# Reading a Helical Target: What Makes a Binder Fit Spore Killer Candidate 1

The target is Spore killer candidate 1, from the fungus *Fusarium*; the chain used here may be only one domain of the protein. The binder is a small protein of 85 residues. Every structure and every verdict below comes from computation, and nothing has been measured at the bench.

Target sequence: MSTNSDTMPGVILHLSSDDLDVLLDKKLQPIYTMLATIIKKLDDLTDRVEAVEGLAKKIPDMEVDIHSQD

Starting design: MDKERNKRELKKIIKTLLGDIAKDLGVLKELIDEVEELADAIKDSEDEESDEKLELLLTVTKMLKVIFDAMKAAFDALEEILKEI

Here is the predicted structure of the unmutated complex.
Amino acid sequence: MSTNSDTMPGVILHLSSDDLDVLLDKKLQPIYTMLATIIKKLDDLTDRVEAVEGLAKKIPDMEVDIHSQD
Amino acid sequence: MDKERNKRELKKIIKTLLGDIAKDLGVLKELIDEVEELADAIKDSEDEESDEKLELLLTVTKMLKVIFDAMKAAFDALEEILKEI
Repeated sequence: MSTNSDTMPGVILHLSSDDLDVLLDKKLQPIYTMLATIIKKLDDLTDRVEAVEGLAKKIPDMEVDIHSQD
Repeated sequence: MDKERNKRELKKIIKTLLGDIAKDLGVLKELIDEVEELADAIKDSEDEESDEKLELLLTVTKMLKVIFDAMKAAFDALEEILKEI
């Protein structure tokens, strides 16, 4: 009922340093692209938050409303 | 009358922004997970230059987390405005 375990699939799992460099470049390039897009969104978001704050200030001050609980 | 319409429109704008930010935060989390998986693969590779590759991946992770935190701060600021109106 025993199976000898001298056979190893380790050769398939071994990658050279050059193979790892290629893999890393392939995986990181789309990550850098998405990161650049998100950074642009973050810049735009800052402007949008400022616009929202300005609009929110107008709601309590419109007409003769007393500054209520908020 | 215009006050109630303006309030509803502002709430709609804020809710749309919160949804968009939440999606970007999810993307950032997935990218962080992917970079961490790459780091694990490099640790298992027995590559003698693994320290340099791991240092690169650490730098990428730190950048992703800084941007995540900045977007989370914007999310939290918008949530606070929504509660006040």

What does the site look like? It is mostly helix, with an oily stripe running along it: the target's L20, L24, L28, I31, L35, I38, L42, L45, V49 and V52. Charged residues sit along the stripe, among them the target's D21, K27, K41, R48 and E53. The binder answers with two long helices joined by a short loop. Its helix 1 lays L10, I14, I21, L28 and L31 against the stripe, and its helix 2 adds L57, L64, M71 and L78. Near the loop, the binder's K53 pairs with the target's D21.

This starting design is the first running best.

## 1. K3R, I42Y, L56H, L57H

Can the binder take more polar side chains along its oily face? In the running best, K3 touches the target's M62 and E63, I42 touches L24, L56 touches L28, and L57 touches both L24 and L28. The mutant carries all four mutations.

The calculation strongly disfavors it, and the running best stays. The model finds no convincing placement for the mutant, so there are no new contacts to read. A likely reason is that two histidines are too polar for the neighborhood of the target's L24 and L28, though the four mutations can't be separated.

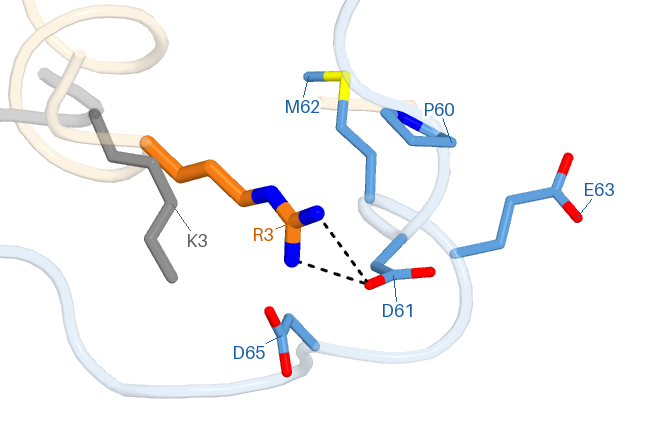
K3R, with the old side chain in gray, the new one in orange, and the target's P60, D61, M62, E63 and D65 in blue. Dashes in these pictures mark polar contacts in a single prediction; the text goes by what most predictions agree on, which may be fewer bonds.

## 2. L28A, E84I

How much does one leucine in the middle of helix 1 matter? The binder's L28 rests on the target's I38, while E84, near the end of helix 2, has no steady contact. One mutation trims an oily side chain and the other adds one.

This mutant is strongly disfavored by the calculation, so the running best is unchanged. Again no reliable pose emerges. Alanine offers far less oily surface to the target's I38, which may be the cause, but E84I is not ruled out.

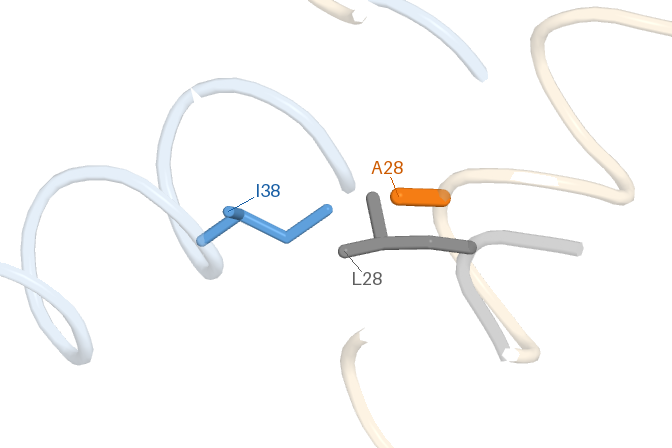
L28A beside the target's I38.

## 3. I21L, E34P

What happens when one mutation is nearly invisible and the other is not? I21 of the binder sits on the target's L45, and leucine has the same size and oiliness. E34 lies against the target's I31, within helix 1, and becomes proline.

The answer is a strongly disfavored mutant, and the running best holds. The model cannot place it with confidence. Proline tends to break a helix when it falls in the middle of one, so E34P is the likelier culprit, though I21L is not cleared.

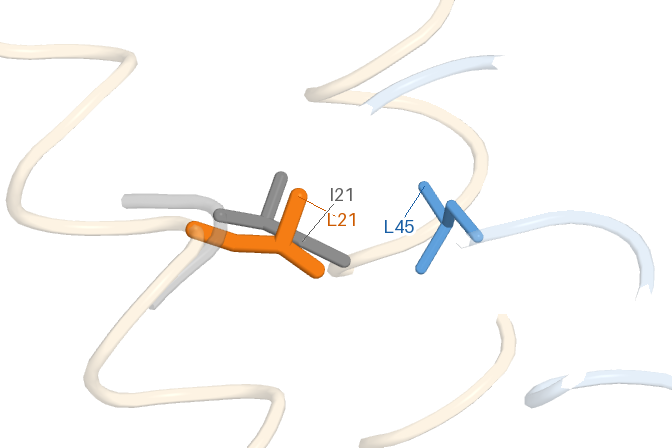
I21L beside the target's L45.

## 4. D24A, L28R

Is a charge worth more at position 24 or at position 28? The binder's D24 forms a salt bridge with the target's K41, and L28 packs against I38. The mutant removes the first charge and puts a new one where the leucine was.

By the calculation it is strongly disfavored; the running best carries on. No trustworthy pose is left to inspect. The likely trouble is charge in the wrong place: a partner lost for the target's K41, and an arginine set against oily I38.

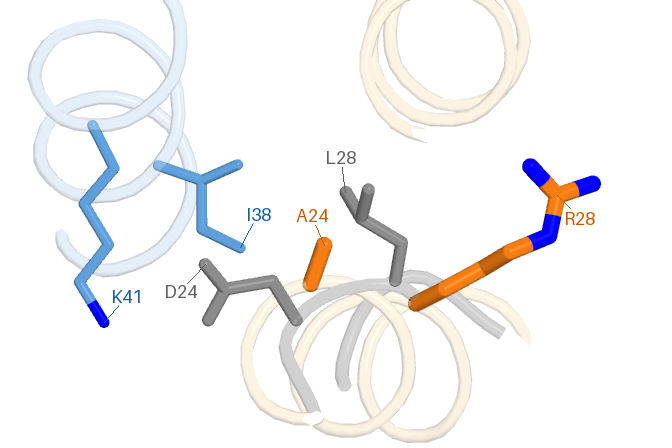
D24A and L28R laid onto the earlier design's pose, near the target's I38 and K41.

## 5. N6T, D47F, K53L, M71F

Can oily contacts stand in for polar ones near the loop? The binder's N6 only grazes the target's I59 and M62. D47 hydrogen-bonds to S17 and also touches L20. K53 hydrogen-bonds to S17, pairs with D21, and lies along L20 and L24. M71 packs on I38 and L42.

The calculation is neutral on this mutant, and the running best is kept. T6 now rests on the target's M62, F47 finds no steady partner, and L53 keeps only L24. F71 spreads over I38, K41, L42 and L45. The broader reach of the large aromatic ring may offset the polar contacts lost near the loop.

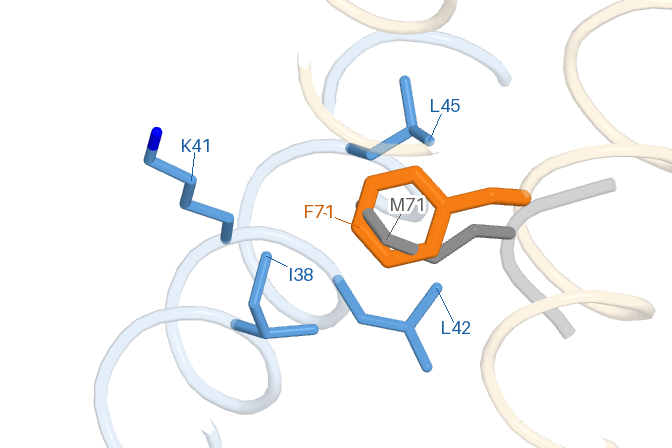
M71F among the target's I38, K41, L42 and L45.

## 6. L10F, L31V

Does a bigger oily side chain give a better grip? The binder's L10 nestles among the target's V52, L55, A56 and I59, and L31 touches I31 and M34. Here position 10 grows and position 31 shrinks.

Strongly disfavored, says the calculation, and the running best remains. The mutant has no dependable pose. Phenylalanine may be too bulky for the space that L10 fills, although L31V could share the blame.

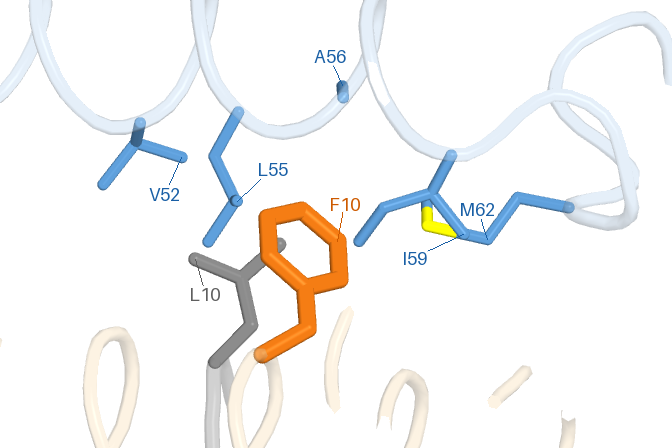
L10F near the target's V52, L55, A56, I59 and M62.

## 7. K53L, I81L, K83Q, I85L

What if the mutations are gathered on helix 2 and its tail? K53 of the binder has its hydrogen bond to the target's S17, its salt bridge to D21, and contacts with L20 and L24. I81 touches V52 and E53, K83 has no steady contact, and I85 only brushes A56.

The mutant is strongly disfavored by the calculation, leaving the running best in place. The model offers no confident arrangement. Losing K53's charge cannot easily be the whole story, since K53L also appears in the neutral mutant above. The contacts do not settle which mutation is at fault.

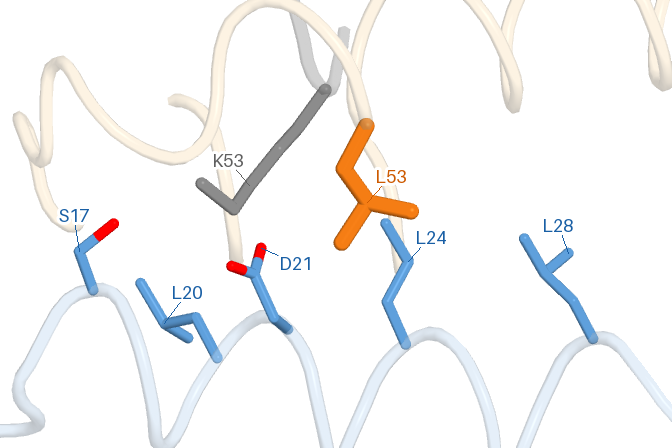
K53L laid onto the earlier design's pose, near the target's S17, L20, D21, L24 and L28.

## 8. L10F, V27M

Does phenylalanine at position 10 fare differently in other company? The binder's L10 still sits among the target's V52, L55, A56 and I59. V27 touches I38, and now becomes the longer methionine.

This pairing too is strongly disfavored by the calculation, and the running best does not move. Once more, no clear pose results. The size of the phenylalanine is again a reasonable suspect, but V27M came with it.

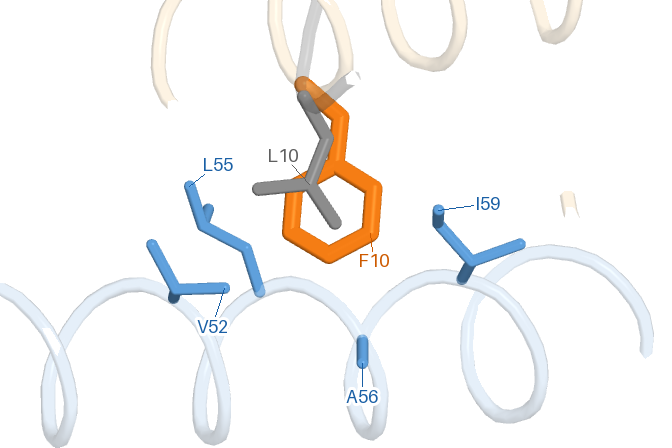
L10F near the target's V52, L55, A56 and I59.

## 9. K3P, I14D, V35T, E46A

Can an acid replace an oily residue in the middle of the interface? The binder's K3 touches the target's M62 and E63, and I14 touches V52. V35 barely reaches I31, and E46, in the loop, touches nothing steadily.

Favored by the calculation, this mutant becomes the new running best. The whole pose shifts. D14 now lies by the target's L45 and R48 and forms a salt bridge with R48. L17 gains K41, D44 and L45, while L10 gives up L55, A56 and I59. P3 and T35 make only light contact, and A46 makes none. The attraction between D14 and the target's R48 may help, but the four mutations arrive together.

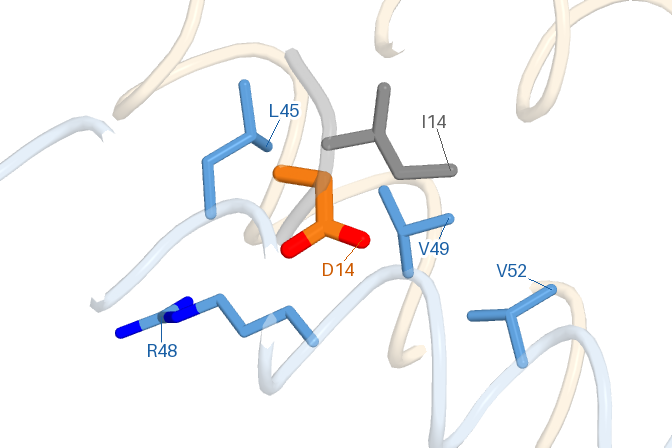
I14D in the new pose, with the old binder laid onto it, near the target's L45, R48, V49 and V52.

## 10. E4R, D14E

If aspartate sits well at position 14, will glutamate, one carbon longer, do the same? In the running best, D14 touches the target's L45 and pairs with R48. E4 only skims I59, and it swaps its negative charge for a positive one.

The calculation strongly disfavors the mutant, so the running best stands. E14 touches the target's V52 instead and loses its pairing with R48, while R4 finds no steady contact. Elsewhere L17 loses K41, L18 loses L45 and L38 loses L23. An acid beside oily V52, without its basic partner, is a plausible cause, with E4R not excluded.

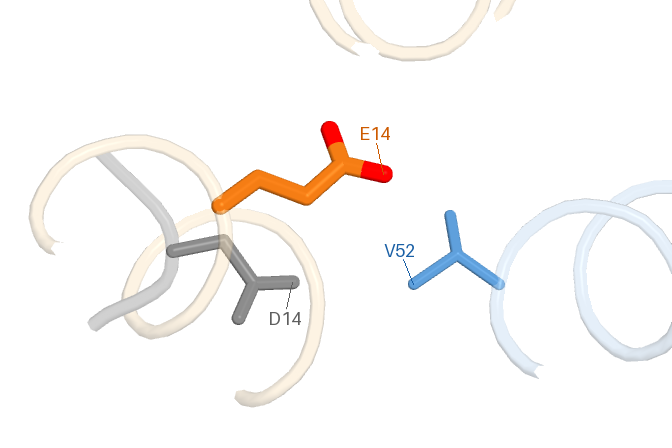
D14E in the new pose, with the old binder laid onto it, near the target's V52.

## 11. S50H, I81R

Could polar groups help at the two ends of helix 2? The binder's S50, in the loop, lightly touches the target's L15 and L20. I81 packs on V49 and also lies against E53, an acid.

The calculation favors this mutant, and it becomes the running best. The side chain of H50 hydrogen-bonds to the backbone of the target's L15 and packs on S17 and L20. R81 keeps V49 and forms a salt bridge with E53. The salt bridge between D14 and R48 drops out of this pose. Opposite charges at R81 and E53 offer a simple explanation, yet H50 may contribute as much.

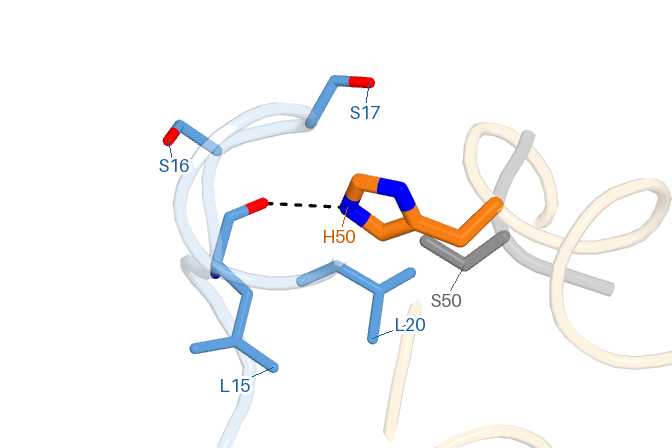
S50H near the target's L15, S16, S17 and L20.

## 12. K7N, I13D, I21E, L82R

How many charges can the oily face absorb? The binder's K7 grazes the target's V52, L55, A56 and I59. I13 packs on R48, I21 on K41, L42 and L45, and L82 on V49. Three of these four mutations turn an oily side chain into a charged one.

Strong disfavor is the calculation's reply, and the running best persists. The mutant has no settled pose. Charge placed against oily residues such as the target's L42, L45 and V49 probably costs more than it returns, though no single mutation can be blamed.

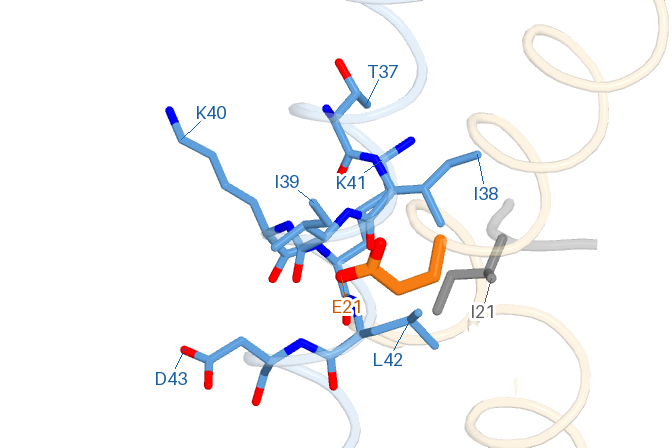
I21E laid onto the earlier design's pose, near the target's T37, I38, I39, K40, K41, L42 and D43.

## 13. E4R, L57A

Is bigger always better where two oily surfaces meet? The binder's L57 packs on the target's L24 and L28, and alanine would cut it down. E4, which barely meets I59, becomes arginine once more.

This mutant is favored by the calculation and takes over as the running best. A57 keeps L24 but lets go of L28. R4 now rests on the target's I66, and K53 gains contact with D21 and L24. The smaller alanine may leave K53 more room, though E4R could also account for the gain.

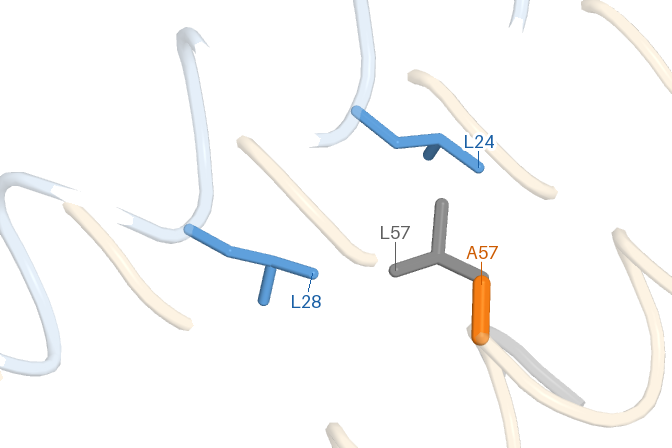
L57A near the target's L24 and L28.

## 14. D24E, L28A, E49F, H50F

Can aromatic rings in the loop make up for a trimmed helix 1? The binder's D24 touches the target's M34 and I38 and pairs with K41. L28 reaches I31, M34, L35 and I38. E49 brushes L15, and H50 holds L15's backbone while packing on S17 and L20.

The calculation finds this mutant strongly disfavored, and the running best is retained. The pose shifts. E24 keeps its salt bridge to the target's K41, but A28 touches only M34. F49 has no steady contact, and F50 packs on L15, S16 and L20 without the hydrogen bond. The small alanine's lost oily contact is a likely cause, not an isolated one.

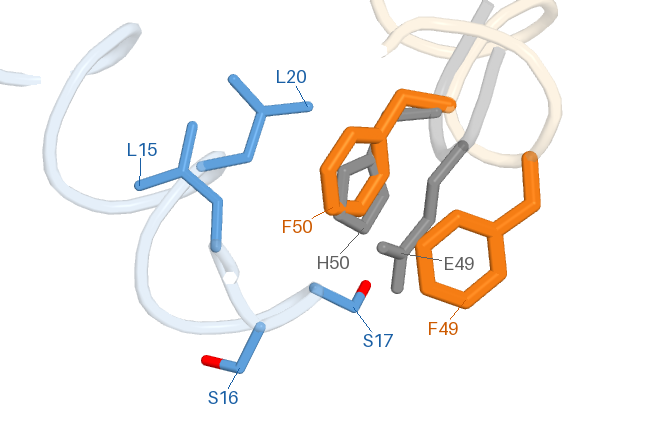
H50F and E49F near the target's L15, S16, S17 and L20.

## 15. D14L, L17M, L28V, L38D

Which of these positions can bend? The binder's D14 touches the target's L45 and pairs with R48. L17 covers K41, D44, L45 and R48; L28 covers I31, M34, L35 and I38; and L38 lies on L23 and K27.

The calculation sees no real difference, so the running best is not replaced. L14 packs on the target's L45, R48, V49 and V52, and M17 keeps only L45 and R48. V28 holds all four of its old partners, and D38 forms a salt bridge with K27. Oily contact gained at 14 and charge pairing gained at 38 may balance what is lost elsewhere.

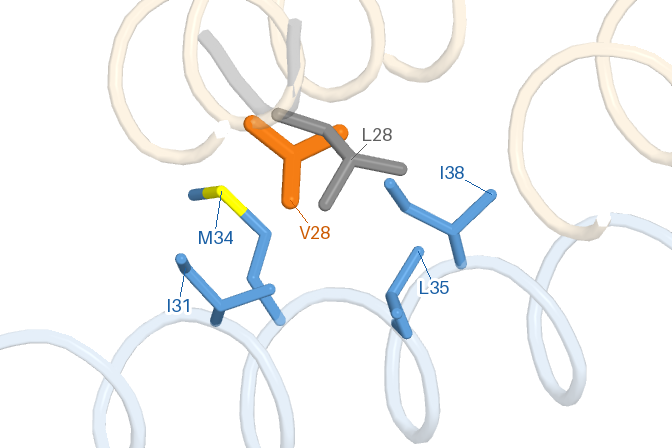
L28V among the target's I31, M34, L35 and I38.

## 16. L38R, R81H

Does the kind of basic residue matter? The binder's L38 touches the target's L23 and K27. R81 packs on V49 and pairs with E53, and histidine is shorter and usually carries less charge.

The mutant is strongly disfavored by the calculation, and the running best is untouched. R38 keeps the target's L23 but not K27, and H81 keeps V49 but loses the salt bridge to E53. H50 also loses its hydrogen bond to L15's backbone. The missing charge pair at E53 is one likely reason, with L38R a second suspect.

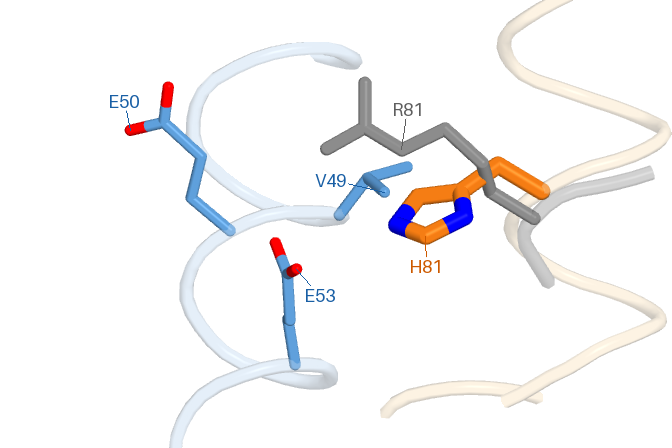
R81H near the target's V49, E50 and E53.

## The design that remains

The overall best is the mutant carrying E4R and L57A, built on the earlier favored changes. It differs from the start by K3P, E4R, I14D, V35T, E46A, S50H, L57A and I81R, and the calculation strongly favors it over the starting design. Whether it binds in reality is unknown.

Final design: MDPRRNKRELKKIDKTLLGDIAKDLGVLKELIDETEELADAIKDSADEEHDEKLELALTVTKMLKVIFDAMKAAFDALEERLKEI

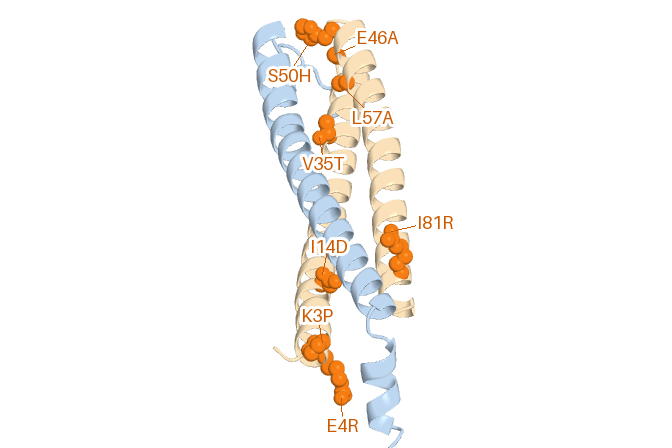
The whole final complex, with the target in pale blue, the binder in pale orange, and the side chains that differ from the start as orange spheres.

## What this target wants from a binder

First, the predictions favor an oily spine on helix 1. At position 28, leucine reaches the target's I31, M34, L35 and I38. Valine there is part of a neutral mutant, while alanine and arginine appear only in disfavored ones. At position 10, leucine is kept, and phenylalanine is disfavored in both mutants that carry it. I21 belongs to the same spine, and neither leucine nor glutamate there appears in a favored mutant. All of these mutations had company, so the lesson is a pattern and not a proof.

Second, they favor charge where the target offers an opposite one. R81 faces the target's E53, D24 faces K41, and K53 faces D21. These pairs are not all indispensable: K53L sits in one neutral mutant as well as one disfavored one. Position 14 accepts aspartate, near the target's R48, or leucine, against its oily neighbors; glutamate does worse in the one mutant that tests it. Position 38 tolerates leucine or aspartate beside the target's K27, while arginine occurs only in a disfavored mutant.

Third, size and polarity need matching to the spot. Near the target's L24, alanine at position 57 belongs to a favored mutant and histidine to a disfavored one. In the loop, H50 can hold the backbone of the target's L15, which phenylalanine cannot do with its side chain.

What should a designer avoid? The predictions speak against charge pressed onto the oily stripe, against trimming L28 to alanine, against extra bulk at position 10, and probably against proline in the middle of helix 1.